The target is a TonB C-terminal domain-containing protein from Pseudomonadota, and the sequence used here may be just one domain of it. The binding site combines a stretch of beta strands with neighbouring loops and the start of the chain.

Target sequence: MNNPAPDYPRLSKRLREEGVVVLELVVHKDGSVSQVEVQRSSGYPRLDKAALAAVRNWRYVPATRNGEAIDYRYRQPIEFSLTRAQQ

The binder is a nanobody, numbered sequentially along its chain, and it starts as: QVQLQESGGGLVQAGGSLRLSCAASGTISDLYPMGWYRQAPGKQREWVAGINYDGVTFYADFVKGRFTISRDNAKNTVFLQMNSLKPEDTAVYYCNRSPQPGSSGRGPWGKGTQVTVSS

Backbone model:
Amino acid sequence: MNNPAPDYPRLSKRLREEGVVVLELVVHKDGSVSQVEVQRSSGYPRLDKAALAAVRNWRYVPATRNGEAIDYRYRQPIEFSLTRAQQ
Amino acid sequence: QVQLQESGGGLVQAGGSLRLSCAASGTISDLYPMGWYRQAPGKQREWVAGINYDGVTFYADFVKGRFTISRDNAKNTVFLQMNSLKPEDTAVYYCNRSPQPGSSGRGPWGKGTQVTVSS
């Protein structure tokens, strides 16, 4: 499974905006996500929006309970770093 | 900034057990999931296990009940208890502060801890 990183907004690069946004989302039994919302802002709305746009199309393995797949609430940190962008 | 350091690897016979630890500098407790990845020589790094902020756990299919992830938020530590080890579990194991269950992870990565399982 391969979840592409959010695009780093060009204006954010120019303005040197960096941070971590924490998203909250529901992982469904089929591995799709919904209800993707910002739980903790990076401090920059442009970065938060880039993270939301990317993560709504991501896939996860679902959680299980007693051997059955369940819908599950997950928190996903997304880091925007100009020094670690090469990693 | 959080730094992660893995330990607890080593050489063990097939069927044996190891317990990996991940010490974190800084606070990882109430906002972040944690996870373990592994990378064998010549292979891509793959997700092994994850634990959400609320303690709910996730495992890759190949784990099949053999490994248990846990966390101690008071000590900023994440563990991976590995039982019934097989030669195919041989890899460098990395902890990660932003795991995506079932998907490749993103850095930063530490040096990891080597696990070698002999037949």
């Amino acid at each position: 499974m391969n979840n592409p990183a959010p695009d780093y907004p060009r204006l954010s690069k120019r303005l040197r905006e960096e941070g971590v946004v924490v998203l909250e989302l529901v992982v469904h039994k089929d591995g799709s996500v919904s209800q993707v919302e910002v739980q903790r802002s990076s401090g920059y709305p442009r970065l938060d929006k880039a993270a939301l746009a990317a993560v709504r199309n991501w896939r996860y393995v679902p959680a299980t309970r007693n051997g059955e797949a369940i819908d599950y609430r997950y928190r996903q940190p997304i880091e925007f770093s100009l020094t670690r962008a090469q990693q | 900034q959080v730094q992660l350091q893995e330990s607890g690897g080593g050489l063990v016979q097939a069927g044996g057990s190891l317990r990996l630890s991940c010490a974190a500098s800084g606070t990882i407790s109430d906002l972040y999931p944690m996870g373990w990845y592994r990378q064998a020589p010549g292979k891509q790094r793959e997700w092994v296990a994850g634990i959400n902020y609320d303690g709910v756990t996730f495992y890759a299919d190949f784990v099949k009940g053999r490994f248990t992830i846990s966390r101690d938020n008071a000590k900023n530590t994440v563990f991976l208890q590995m039982n019934s080890l097989k030669p195919e579990d041989t890899a460098v194991y990395y902890c990660n502060r932003s795991p995506q269950p079932g998907s490749s992870g993103r850095g930063p990565w530490g040096k990891g801890t080597q696990v070698t399982v002999s037949s």

All structures and binding outcomes here are computed predictions, not measurements. Each variant makes one or two swaps in the binder and is compared with the running best, initially the starting design.

## Position 52

What does N52->Y do in CDR2? The asparagine hydrogen-bonds to target Y72 and the backbone of R73, and rests against Y72 and Y74.

The swap is predicted to be strongly deleterious, and the starting design stays. No reliable binding pose emerges. A tyrosine ring is probably too bulky for a place where a small amide fits beside two target aromatics.

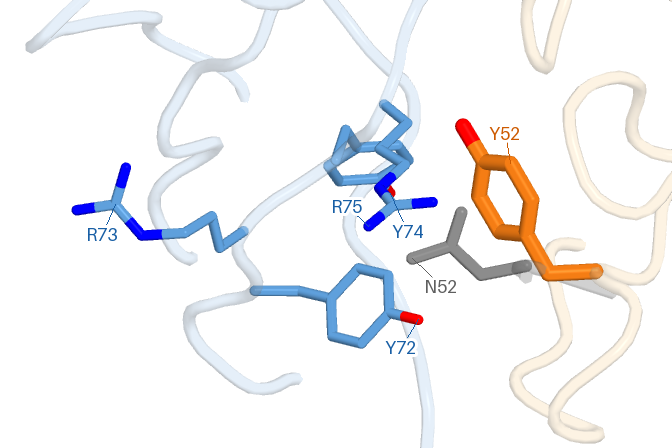
N52->Y is shown near target Y72, R73 and Y74, with the old side chain gray, the new one orange and target residues blue. In every panel, a dashed line is a polar contact in that particular model; some don't hold up in repeat predictions, and the text doesn't count them.

## Positions 100 and 105

How does Q100->R + G105->S fare in CDR3? The glutamine hydrogen-bonds to target N3 and lies against W58, while the glycine makes no lasting contact.

This pair is predicted to be beneficial and becomes the running best. Binder R100 bonds to the backbone of target N3 and still touches W58, while binder S105 stays free. The pose shifts, bringing binder V56 against target A63 and I70 and costing binder N52 some contacts. Arginine's long chain may suit the tryptophan face, but neither swap is tested alone.

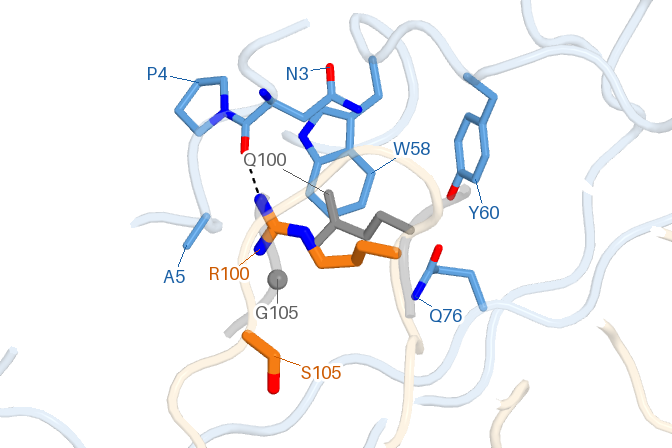
Q100->R + G105->S is shown with target N3, W58, Y60 and Q76.

## Position 33

What about P33->L in CDR1, where the proline sits against target Y74?

The prediction is beneficial, so the leucine is carried forward. It too touches target Y74. Elsewhere, binder L31 gains target R75, binder R100 gains Q76 and binder P101 gains V61, while binder Y53 leaves R75. Replacing the rigid proline may let the loops settle more closely.

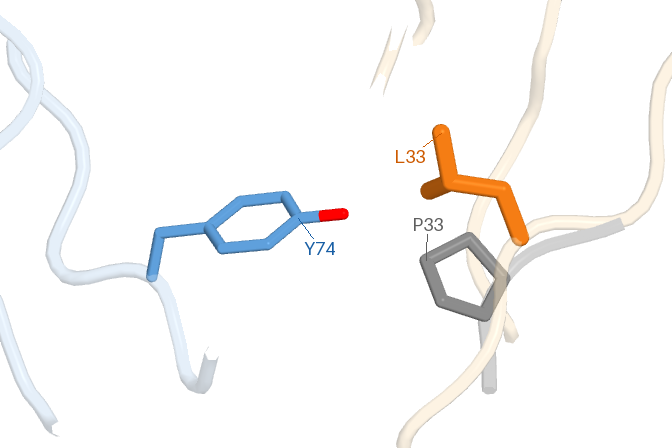
P33->L is shown beside target Y74.

## Position 54

What follows from the charge reversal D54->K? This CDR2 aspartate hydrogen-bonds through its backbone to target R65.

A strongly deleterious effect is predicted, and the swap is dropped. The variant has no dependable pose, plausibly because lysine brings a positive charge close to the target arginine.

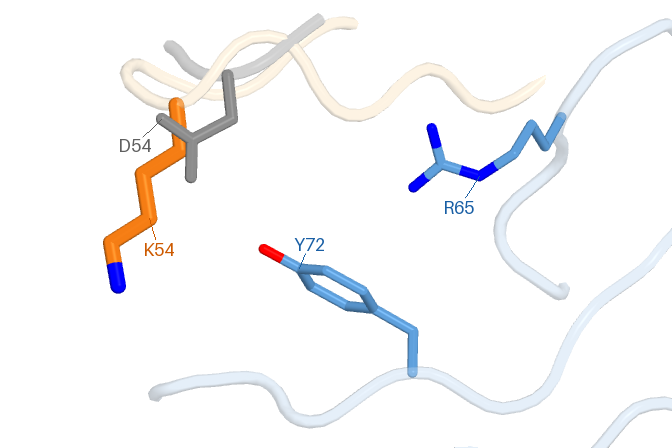
D54->K is shown with target R65 and Y72.

## Positions 58 and 99

How does the binder respond to F58->V + P99->R? The CDR2 phenylalanine covers target V61, P62, A63 and Y74, and the CDR3 proline's backbone bonds to target Y74 and Q76.

Together the swaps are predicted to be strongly deleterious, and neither is kept. The complex cannot be placed with confidence. Valine may leave a nonpolar patch uncovered, or losing proline may loosen CDR3.

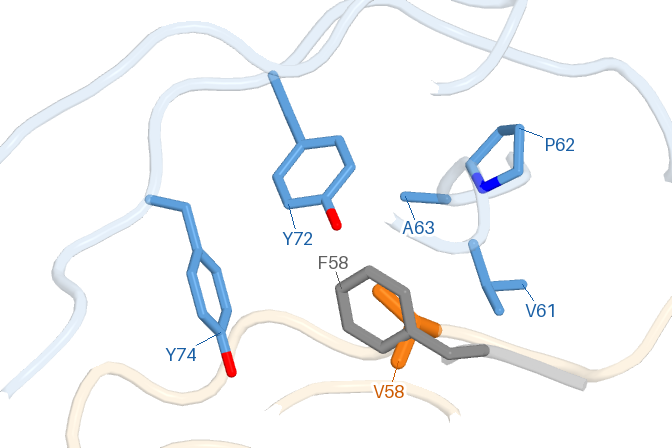
F58->V is shown with target V61, P62, A63, Y72 and Y74.

## Position 31

What happens with L31->F? The CDR1 leucine nestles against target V22, R75 and P77.

This swap is predicted to be strongly deleterious, so leucine stays. Phenylalanine touches the same three residues, and the contacts do not explain the drop. The larger, stiffer ring may simply fit less well.

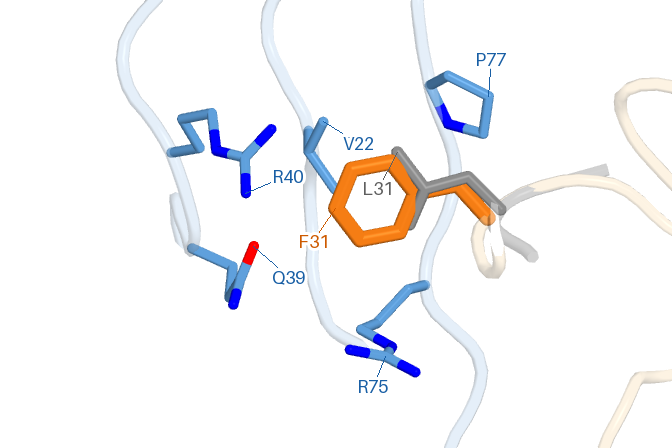
L31->F is shown with target V22, R75 and P77.

## A ring at position 100

What does R100->F change, given that the arginine lies against target W58 and Q76?

The effect is predicted to be neutral, and the running best keeps arginine. The ring meets target N3, W58 and Y60, and binder P101 and G102 gain backbone bonds to target V61 and M1. However, binder D30 loses its salt bridge to target R75, and binder L31 leaves V22 and R75. Gains in CDR3 seem to offset losses in CDR1.

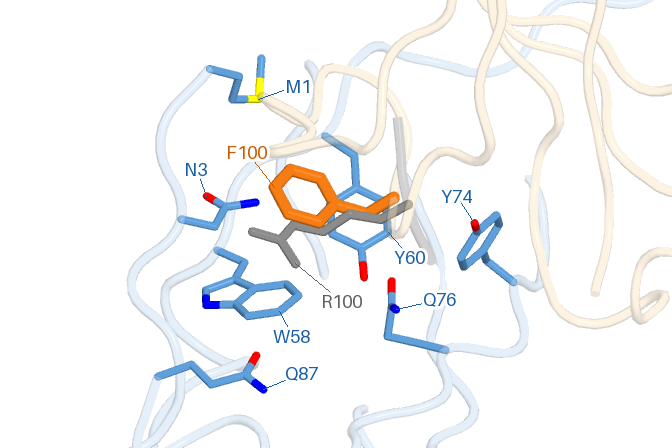
R100->F is shown with target M1, N3, W58, Y60 and Q76.

## Glycine at position 100

And R100->G, which removes the side chain resting on target W58 and Q76?

It is predicted to be deleterious and is set aside. Glycine only grazes target Y74 and Q76, and binder P101 loses target V61. Probably the tryptophan needs covering, and glycine may also make the loop more flexible.

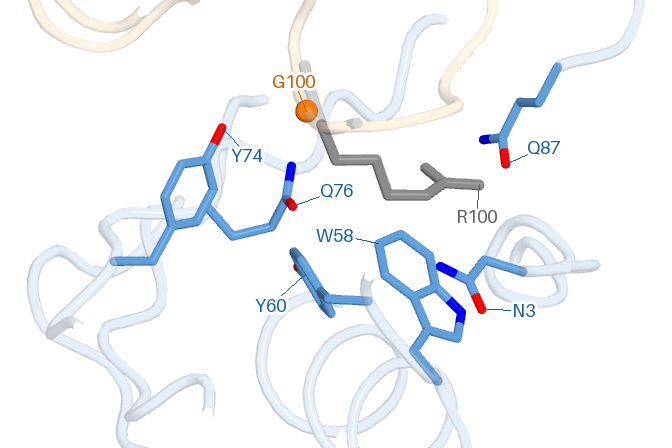
R100->G is shown with target W58, Y60, Y74 and Q76.

## Another pair at 58 and 99

Where does F58->V + P99->N lead? As before, the ring covers target V61, P62, A63 and Y74, and the proline's backbone bonds to target Y74 and Q76.

The predicted result is strongly deleterious, with no trustworthy pose, and the running best stands. F58->V is common to both pairs and is a natural suspect. Both also remove the proline, so the cause remains open.

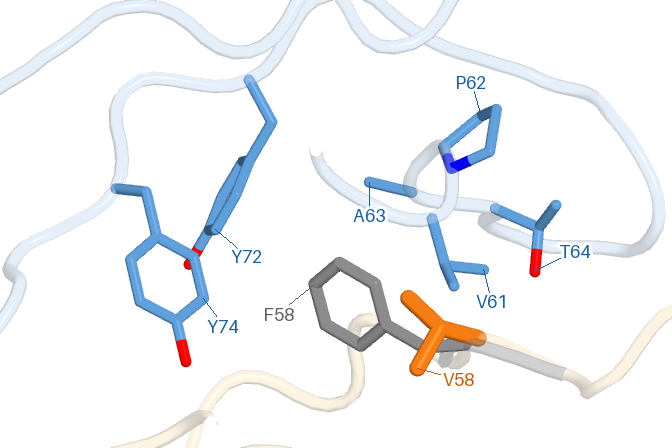
F58->V is laid onto the earlier design's pose, beside target V61, P62, A63 and Y74.

## An acid at position 100

How does R100->E compare with the arginine that touches target W58 and Q76?

Glutamate is predicted to be deleterious and is not kept. It reaches target W58 and Y60, but binder P101 again loses target V61. Contact alone seems insufficient, perhaps because a carboxylate suits aromatic faces less well than arginine or phenylalanine does.

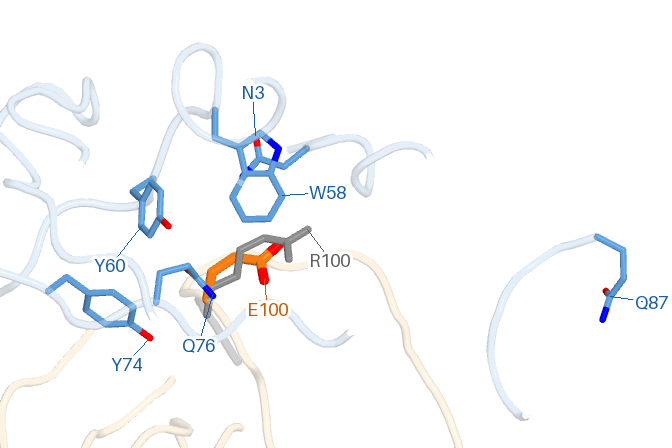
R100->E is shown with target W58, Y60 and Q76.

## Position 104

What comes of S104->D, at a CDR3 serine with no persistent target contact?

The swap is predicted to be beneficial and joins the running best. Aspartate makes no persistent contact either, so the contacts offer no explanation. An effect on loop shape or long-range electrostatics is possible.

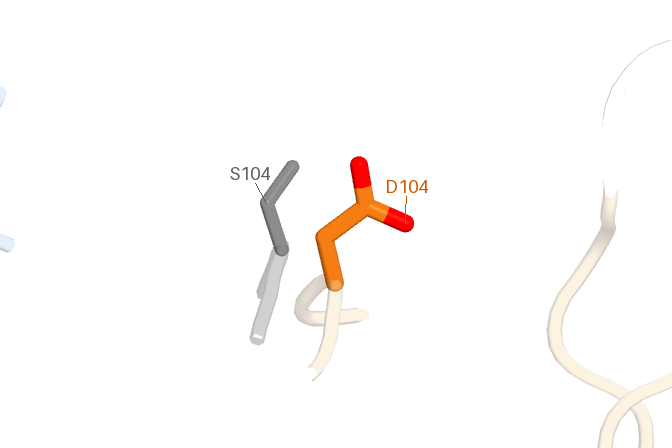
S104->D is shown with no target residue close enough to draw.

## Positions 31 and 56

What does L31->I + V56->Y do? The leucine touches target V22, R75 and P77, and the CDR2 valine fits against target A63, I70 and Y72.

This combination is predicted to be strongly deleterious and is discarded. No convincing pose is found. Tyrosine may overfill the valine's niche, or isoleucine's different branching may disturb CDR1, and the variant cannot tell these apart.

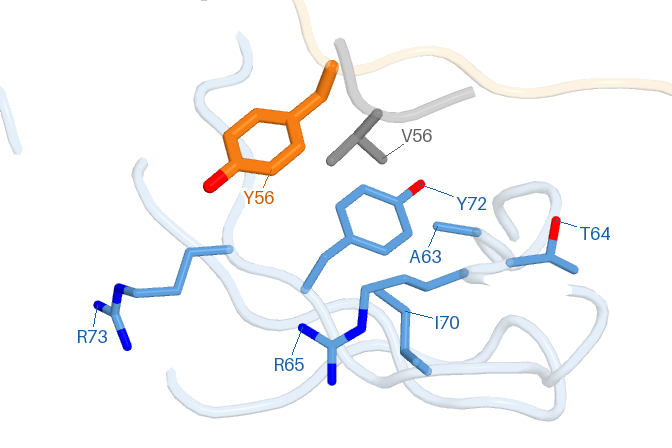
V56->Y is shown with target A63, I70 and Y72.

## Positions 57 and 106

How does T57->L + R106->N turn out? The CDR2 threonine bonds to target T64 through both backbone and side chain. The CDR3 arginine touches target R84, A85 and Q87 and bonds to the A85 backbone, though it shares R84's positive charge.

The pair is predicted to be deleterious, so both original residues remain. Leucine keeps only its backbone bonds, and asparagine has no stable contact. Binder R100 gains target Y74, while binder V56 loses I70. Losing the hydroxyl or the contacts with the target's tail could each outweigh the relief from charge repulsion.

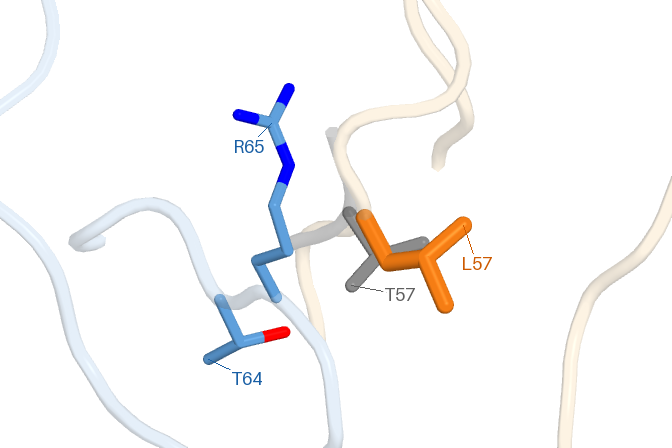
T57->L is shown with target T64 and R65.

## Position 100 alongside binder D104

What does R100->G do now that the arginine touches target W58, Y60 and Q76?

Once more it is predicted to be deleterious, and arginine stays. Glycine just brushes target Y74 and Q76, and binder L31, D54 and V56 lose target P77, Y72 and I70, respectively. This supports the idea that a large side chain here steadies the wider interface.

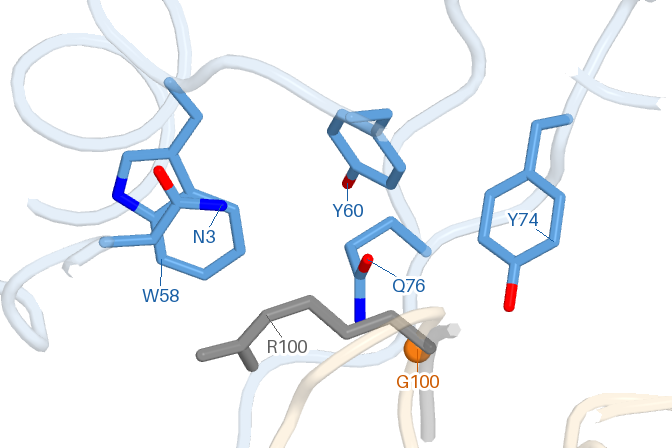
R100->G is shown with target W58, Y60, Y74 and Q76.

## Position 59

What is the effect of Y59->F, at a CDR2 tyrosine that only skims target V61 and T64?

It is predicted to be neutral and is not adopted. Phenylalanine makes the same faint contacts, although binder R106 loses its hold on target A85 and Q87. The hydroxyl appears to contribute little.

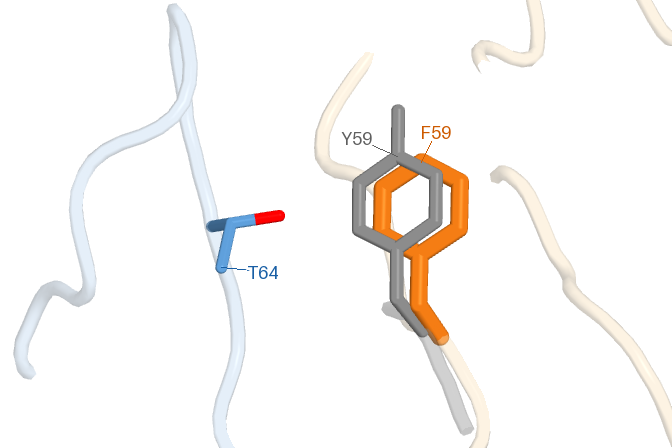
Y59->F is shown beside target T64.

## Positions 32 and 100

What results from Y32->I + R100->F? The CDR1 tyrosine leans on target P77, and the arginine on target W58, Y60 and Q76.

The pair is predicted to be beneficial and becomes the running best. Binder I32 has no regular contact, while binder F100 lies against target M1, N3, W58 and Y60. Binder D30 and P101 gain backbone bonds to target R75 and V61, though binder L31 loses P77 and binder P99 loses its bond to Y74. R100->F alone was neutral before D104 arrived, so isoleucine may help CDR1 accommodate the change, but its role is not isolated.

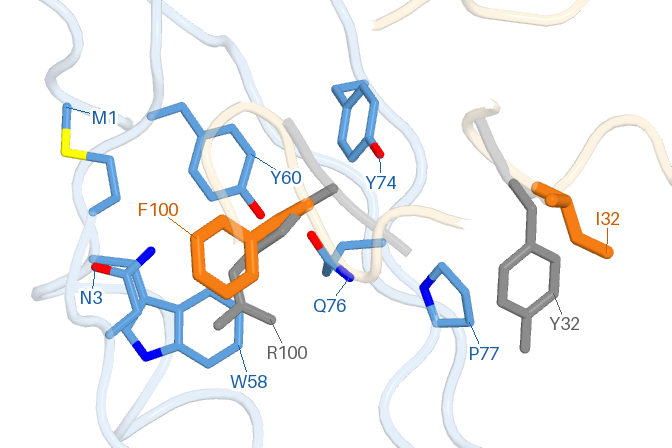
Y32->I + R100->F is shown with target M1, N3, W58, Y60 and P77.

## What the predictions favor

The overall best carries Y32->I + P33->L + Q100->F + S104->D + G105->S. It is predicted to be far better than the start, with a confidently modelled interface.

Its sequence is: QVQLQESGGGLVQAGGSLRLSCAASGTISDLILMGWYRQAPGKQREWVAGINYDGVTFYADFVKGRFTISRDNAKNTVFLQMNSLKPEDTAVYYCNRSPFPGSDSRGPWGKGTQVTVSS

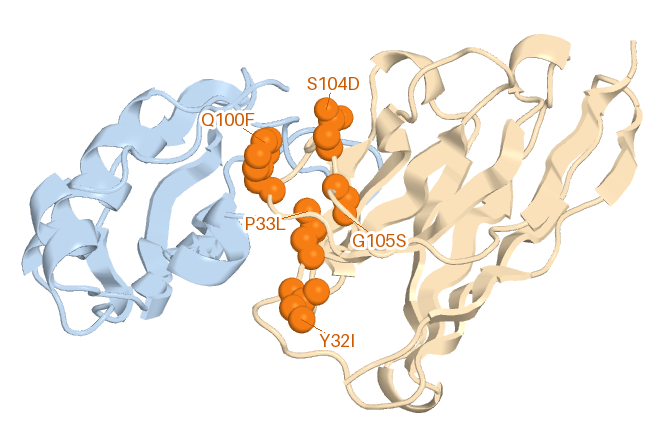
The final complex is shown with the target pale blue, the binder pale orange and the changed side chains as orange spheres.

In CDR3, the predictions favor a large side chain at binder position 100, phenylalanine or arginine, against target W58 and Y60. Glycine and glutamate do worse. The flanking binder prolines, P99 and P101, supply backbone bonds to target Q76 and V61, and aspartate is favored at binder position 104 for unclear reasons.

In CDR2, the modelled interface uses small polar residues, binder N52 and D54, to bond to target Y72, and binder T57 to bond to target T64. Compact binder V56 and aromatic F58 cover the nonpolar surface around target A63, although the evidence for positions 56 to 58 comes only from paired swaps. In CDR1, binder D30 pairs with target R75, and leucine is favored at binder positions 31 and 33.

The predictions argue most strongly against tyrosine at binder position 52, phenylalanine at 31, lysine at 54, and changing F58 with P99 or L31 with V56 in the ways tried.